Engineer: The target is a CarD family transcriptional regulator from Bacillota, possibly just one domain of it.

Target sequence: MYSVGDKVVHPMHGAGTIEEIKEIEIVGKKRQYYVLKFAIGNMVTNVPIENSEEIGIRPVIEKQEAKKALQYFRDAELEDDANWNKRQRDNLIKIKSGDIYQVILVLKELMYREKIKGLSTSERKTLTSAKQIVVSELVLSEVADVSDIESILNDTVDALV

Starting minibinder: NKEEIRTVVIAKFDDLRFFMEKHGLDSKEMMKEFNEIYEEFLKSDPVSEAGKKAYLKHLALDKKAIELKKQQ

This is the structural model for those sequences.
Amino acid sequence: MYSVGDKVVHPMHGAGTIEEIKEIEIVGKKRQYYVLKFAIGNMVTNVPIENSEEIGIRPVIEKQEAKKALQYFRDAELEDDANWNKRQRDNLIKIKSGDIYQVILVLKELMYREKIKGLSTSERKTLTSAKQIVVSELVLSEVADVSDIESILNDTVDALV
Amino acid sequence: NKEEIRTVVIAKFDDLRFFMEKHGLDSKEMMKEFNEIYEEFLKSDPVSEAGKKAYLKHLALDKKAIELKKQQ
């Protein structure tokens, strides 16, 4: 169970902070909710506490692990898979995994592809989601601020072009 | 208040969709049922009888999805 001020990751929205724990009654049934405020996108959502594990809520990684994740972005080799439909399906699976290392692979691939060919509408939505998830977690881990993280991501991919 | 309830229930629909997609439970039949219930809710005042009915259908669909996941 998390407390107010805890930093957590929502697999769909990225990393945020538990702003409040409150009870909400809907159709005569009272349930406890985490109120999550996300670091990127300035969004708030409500997650039933009893469903948080099933939804995939987890703690933000520690700063030392975030350093490893950022280095992984630098070092990861991109796979060459010509099948667009398989690539997109695999990328959506990786993003939904809740594993920052899997999402990093998607992020790096799509940032690279954007620079060399451009992205479809579907791929751009996937890129936006992957970037929000990775950047928000790295920011809340305190490994670096938003501008530093974005510079590292862009510089890494620019060096590959 | 009714806007808070609307926001909470929309988040529950979005999380259910994500859950079904993540676990391969998003069959054509499941998604048709999901979309019909979600549309009913969005058209309704959340504290009206229609809004409450749509939310109860959401809870039933949510339980169905959890049960299907357990069978995997």

Analyst: All structures and outcomes here come from computed predictions of the interface, and none from measured affinities.

Engineer: The first mutant swaps K to H at binder position 22, in helix 1, where the lysine rests against target K96. Is that likely to strengthen binding?

Analyst: No, it is predicted to weaken it, so the starting design remains the template, the design we build on. The histidine has no reliable placement. Being shorter and stiffer, it may struggle to follow lysine's path along the target.

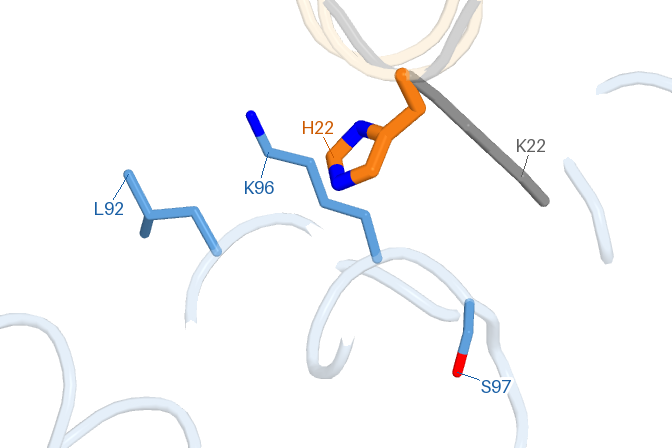
K to H at position 22, overlaid on the template's pose near target L92, K96 and S97, with the old side chain gray, the new one orange and target residues blue. Only one of the repeated predictions is pictured each time, with dashes for its possible hydrogen bonds; some don't hold up in repeat predictions, and the text doesn't count them.

Engineer: Is D to F at binder position 62 a gain-of-affinity swap? This helix 3 aspartate has no consistent contact with the target.

Analyst: Yes, predicted affinity improves greatly, and this becomes the template. F62 lies against target N51. Elsewhere, binder K12 gains contact with target P48 and binder F19 with target E54, while binder V8 loses target I26. The ring adds packing, but the benefit may come from removing a negative charge near a target helix that carries the acidic E54.

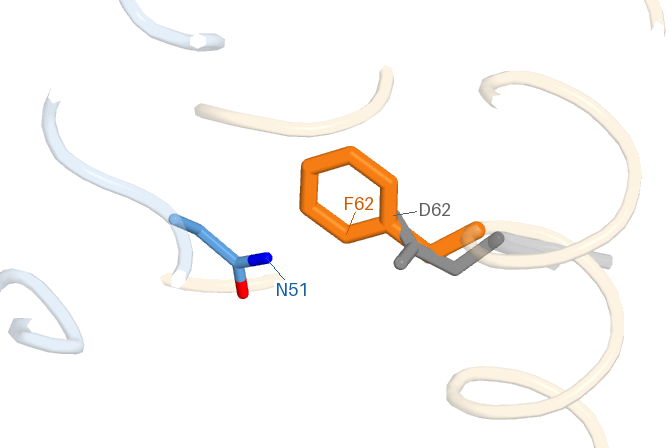
D to F at position 62, with target N51.

Engineer: Binder Y38, in helix 2, makes no lasting target contact. With Y to F at position 38, is the mutant stronger or weaker than the template?

Analyst: Much weaker in the prediction, with no dependable model of the complex, so Y38 stays. Target contacts don't explain this. The hydroxyl might support the binder's own fold.

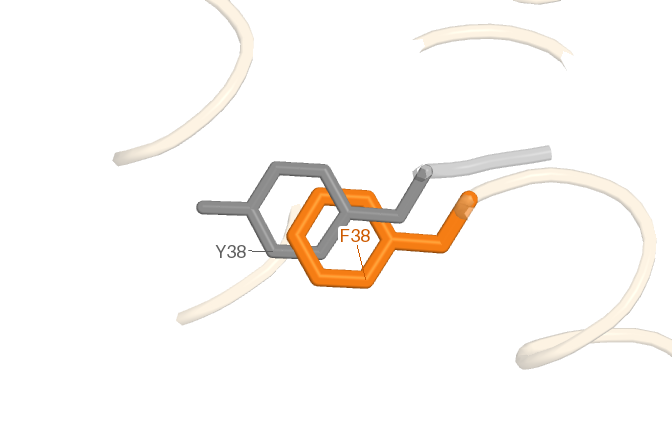
Y to F at position 38, with no target residue close enough to draw.

Engineer: Binder K52, in helix 3, touches target V27. Is K to D at position 52 likely to help binding?

Analyst: No, it is predicted to weaken it sharply, and the binder's placement becomes uncertain. We keep the lysine. Its long carbon chain can lie against valine, which a short, acidic aspartate probably cannot reproduce.

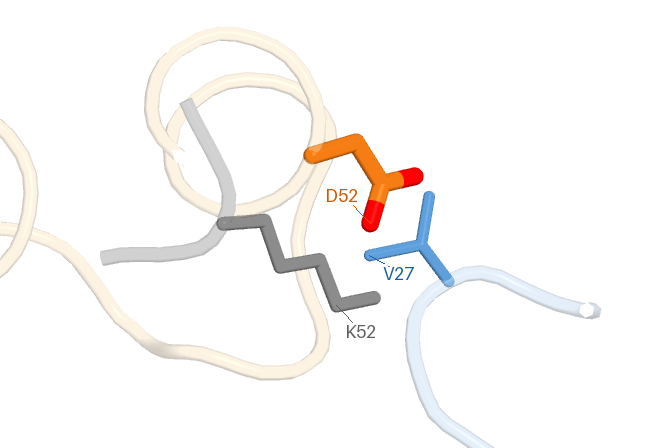
K to D at position 52, with target V27.

Engineer: Does H to K at binder position 58 gain affinity? The histidine is in helix 3, without a regular partner on the target.

Analyst: No, computed affinity falls steeply, and the template is unchanged. No trustworthy pose emerges, and there is no lost target contact to blame. A disturbance within the helical bundle is one possibility.

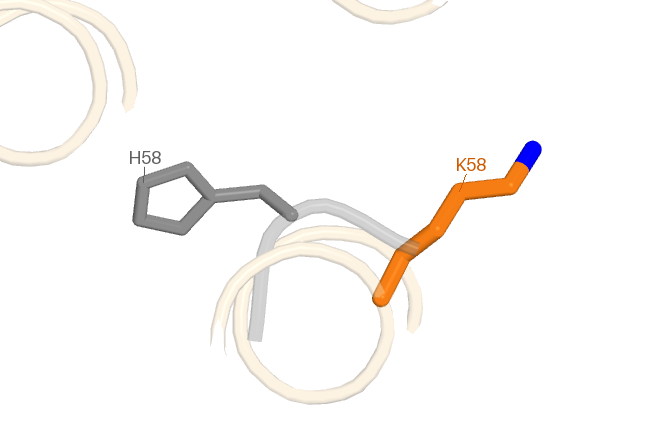
H to K at position 58, overlaid on the template's pose, with no target residue near enough to show.

Engineer: Binder Y55, also in helix 3, packs against target I26 and V27. Does Y to F at position 55 make a stronger or weaker binder?

Analyst: A far weaker one, as modelled, so the tyrosine stays. The mutant has no convincing position on the target. Phenylalanine keeps the ring, which suggests the hydroxyl matters, although those greasy contacts don't show why.

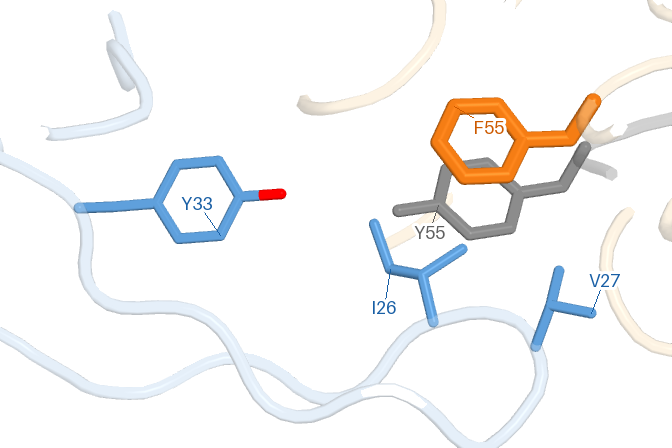
Y to F at position 55, with target I26, V27 and Y33.

Engineer: In helix 1, binder E4 forms a salt bridge with the target's K22. Is E to Y at position 4 likely to tighten binding?

Analyst: No, the prediction is much worse, and we retain E4. The complex can't be modelled with confidence. Tyrosine is bulky and uncharged, so losing the charge pairing is a plausible cause.

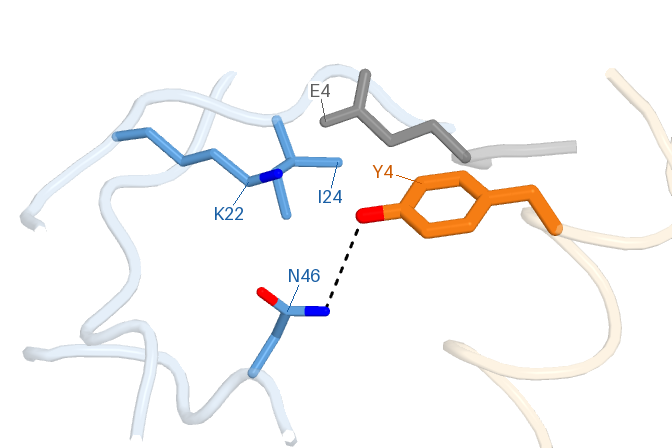
E to Y at position 4, with target K22, I24 and N46.

Engineer: In the current template, the binder's own K22 only grazes target K96 and S97. Is K to R at position 22 a gain-of-affinity swap?

Analyst: Yes, predicted affinity improves, and R22 joins F62 in the template. The arginine packs against target K96 and hydrogen bonds to the backbone of target I55, K96 and S97. Its long reach and branched tip may let it engage backbone oxygens that lysine leaves unused here.

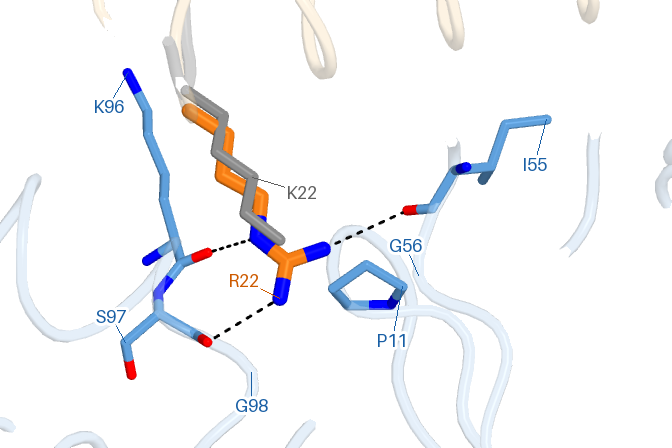
K to R at position 22, with target P11, I55, G56, K96, S97 and G98.

Engineer: With R22 in place, binder Y55 still sits against target I26 and V27. Is Y to F at position 55 stronger or weaker than this template?

Analyst: Again far weaker by prediction, with no reliable pose, so Y55 is kept. The same result in both backgrounds supports a role for the hydroxyl, without revealing what it is.

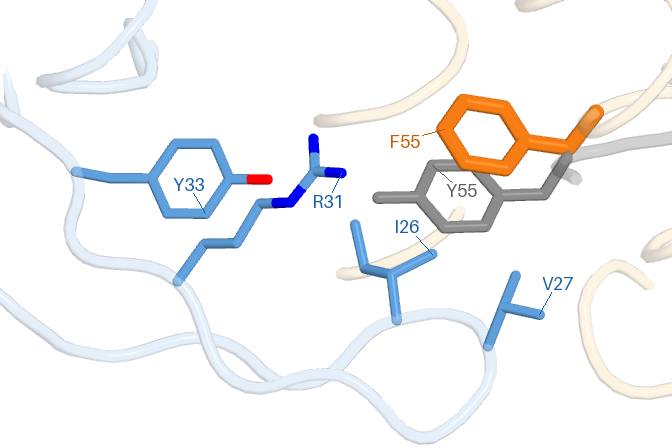
Y to F at position 55, with target I26, V27, R31 and Y33.

Engineer: Back to binder K52 and its contact with target V27. Is K to I at position 52 likely to strengthen binding?

Analyst: No, a large loss is predicted, and K52 remains. The binder's position is again unresolved. Isoleucine should suit a valine neighbour, so greasiness alone is apparently not enough. Both it and aspartate lack lysine's length and positive charge, and either property could matter.

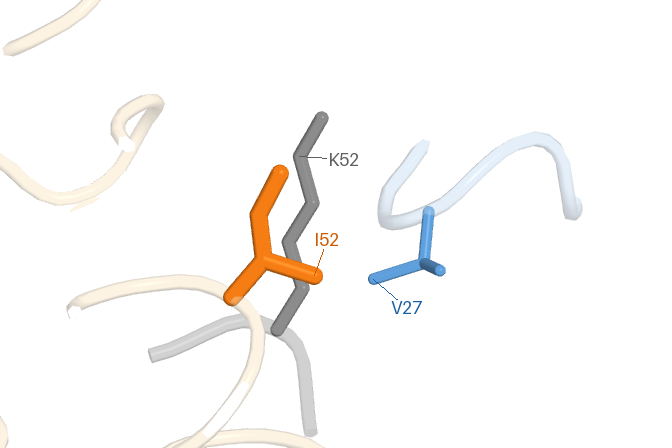
K to I at position 52, with target V27.

Engineer: Binder V8, in helix 1, nestles among target I24, I26, Y33 and N46. Does V to A at position 8 raise affinity?

Analyst: No, it greatly reduces predicted affinity, so the valine stays. There is no credible bound arrangement to inspect. Alanine probably leaves a gap over this largely hydrophobic patch of the target's strands.

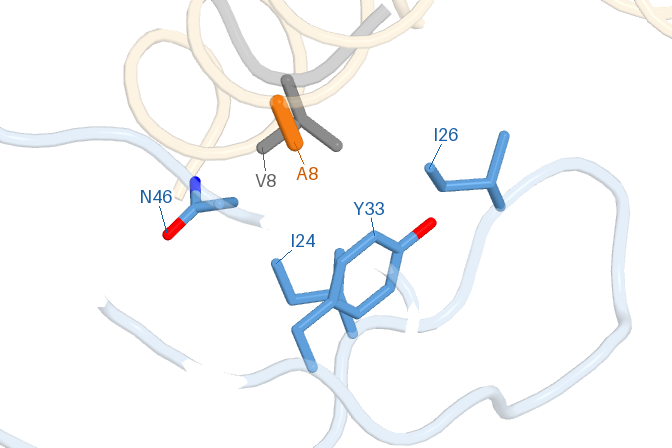
V to A at position 8, with target I24, I26, Y33 and N46.

Engineer: Binder E21, in helix 1, lies along target K96 and forms a salt bridge with it. Is the E to K mutant at position 21 stronger or weaker?

Analyst: Much weaker, the model suggests, and it yields no secure pose. The template keeps E21. Reversing the charge likely turns an attraction to target K96 into a repulsion.

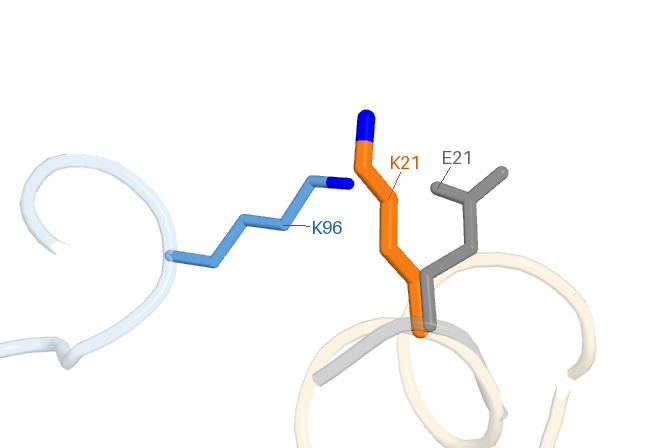
E to K at position 21, overlaid on the template's pose beside target K96.

Engineer: Binder K12, in helix 1, touches target P48 and sits near the positive charge of target R31. Is K to E at position 12 likely to strengthen binding?

Analyst: Yes, it is predicted to, and E12 enters the template. It forms a salt bridge with target R31, hydrogen bonds to target Y33, and packs against both Y33 and P48. Other contacts appear too: binder V9 meets target I26, binder Y55 hydrogen bonds to target R31, and binder K69 pairs with target E54. Replacing repulsion with attraction probably helps the surrounding interface settle.

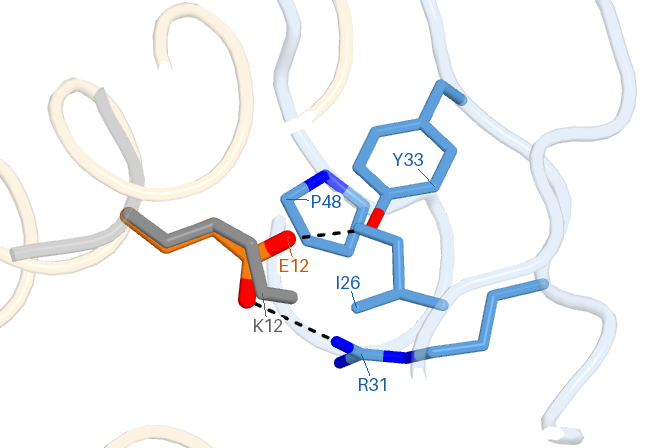
K to E at position 12, with target I26, R31, Y33 and P48.

Engineer: Binder R22 still contacts target K96 and hydrogen bonds to the backbone of target I55, K96 and S97. Is going back, R to K at position 22, a gain in affinity?

Analyst: No, predicted affinity is about unchanged, so R22 stays. The lysine merely brushes target K96 and S97. Arginine's hydrogen bonds therefore seem dispensable in this template, perhaps because the contacts that arrived with E12 hold the binder well enough.

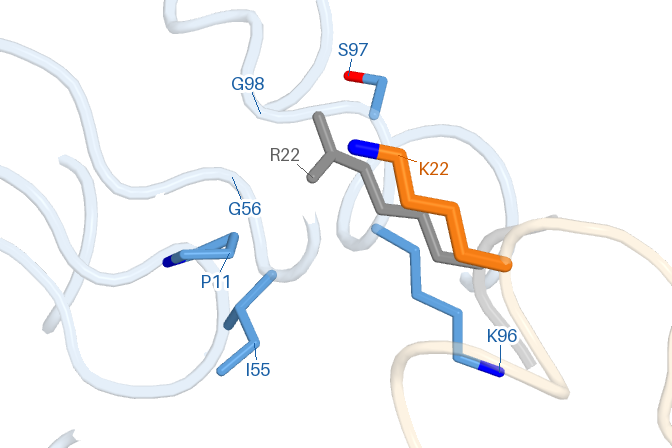
R to K at position 22, with target P11, I55, G56, K96, S97 and G98.

Engineer: Binder F62 now rests on target N51 and I55. With F to Y at position 62, is the mutant stronger or weaker?

Analyst: Neither, it is predicted to be about on par, and we keep F62. Tyrosine retains the contact with target N51 but not I55, and binder K69 loses its salt bridge to target E54. The site appears to tolerate the hydroxyl, and those lost contacts seem to cost little.

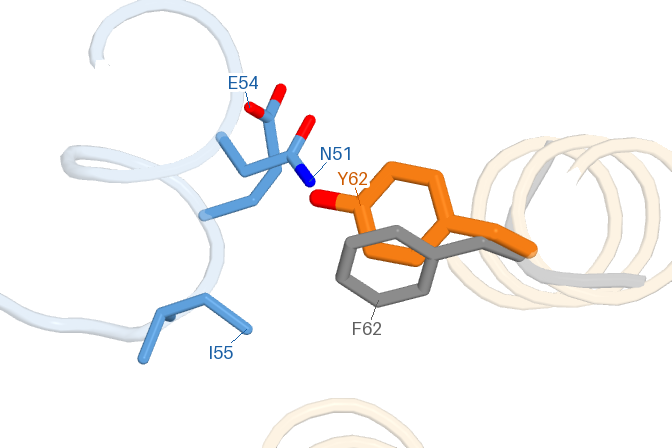
F to Y at position 62, with target N51, E54 and I55.

Engineer: Starting from the same phenylalanine against target N51 and I55, is F to N at binder position 62 likely to strengthen binding?

Analyst: No, the predicted effect is neutral, and the template stands. Asparagine hardly reaches target N51, and the bridge from binder K69 to target E54 is again absent. So a ring is unnecessary in this background. Asparagine resembles the original aspartate without its charge, suggesting that the earlier gain came largely from removing the acid, though those two were never compared in the same template.

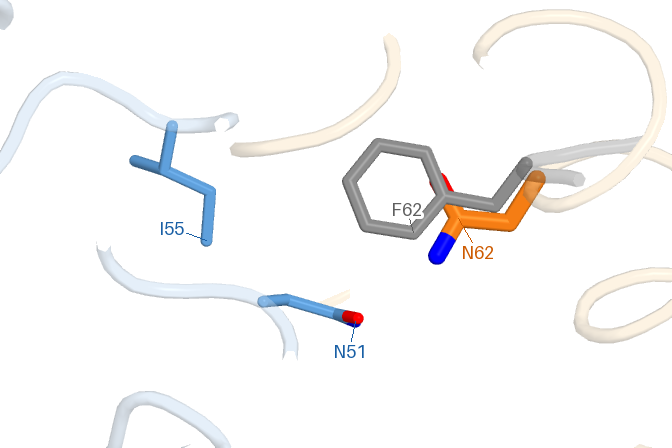
F to N at position 62, with target N51 and I55.

Engineer: Which design comes out best overall?

Analyst: The one carrying D to F at position 62, K to R at position 22 and K to E at position 12. Its modelled interface is confident, and it is predicted to bind far better than the start.

Final sequence: NKEEIRTVVIAEFDDLRFFMERHGLDSKEMMKEFNEIYEEFLKSDPVSEAGKKAYLKHLALFKKAIELKKQQ

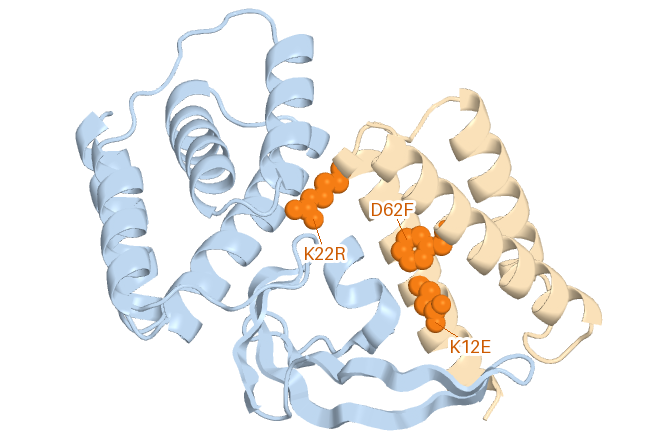
The final complex, with the target pale blue, the binder pale orange and side chains that differ from the start as orange spheres.

Engineer: What does this target want from a binder?

Analyst: The predictions favor a helix 1 with acids at binder positions 4, 12 and 21, facing target K22, R31 and K96 respectively, and valine over alanine at position 8 to cover the hydrophobic strand surface. Binder position 22 prefers a long, basic side chain to histidine, with arginine's edge over lysine depending on the template. Binder D15, hydrogen bonded to target H10, and binder F18, against target P11, M12 and K96, also line the interface but are untested.

On binder helix 3, they favor lysine at 52 and tyrosine at 55 beside target V27, and an uncharged residue at 62, where phenylalanine, tyrosine and asparagine all serve. They argue against an acid at 62, lysine at 12 or 21, and removing the hydroxyl at 55. They also favor keeping binder Y38 and H58, since even residues without steady target contacts can be costly to swap.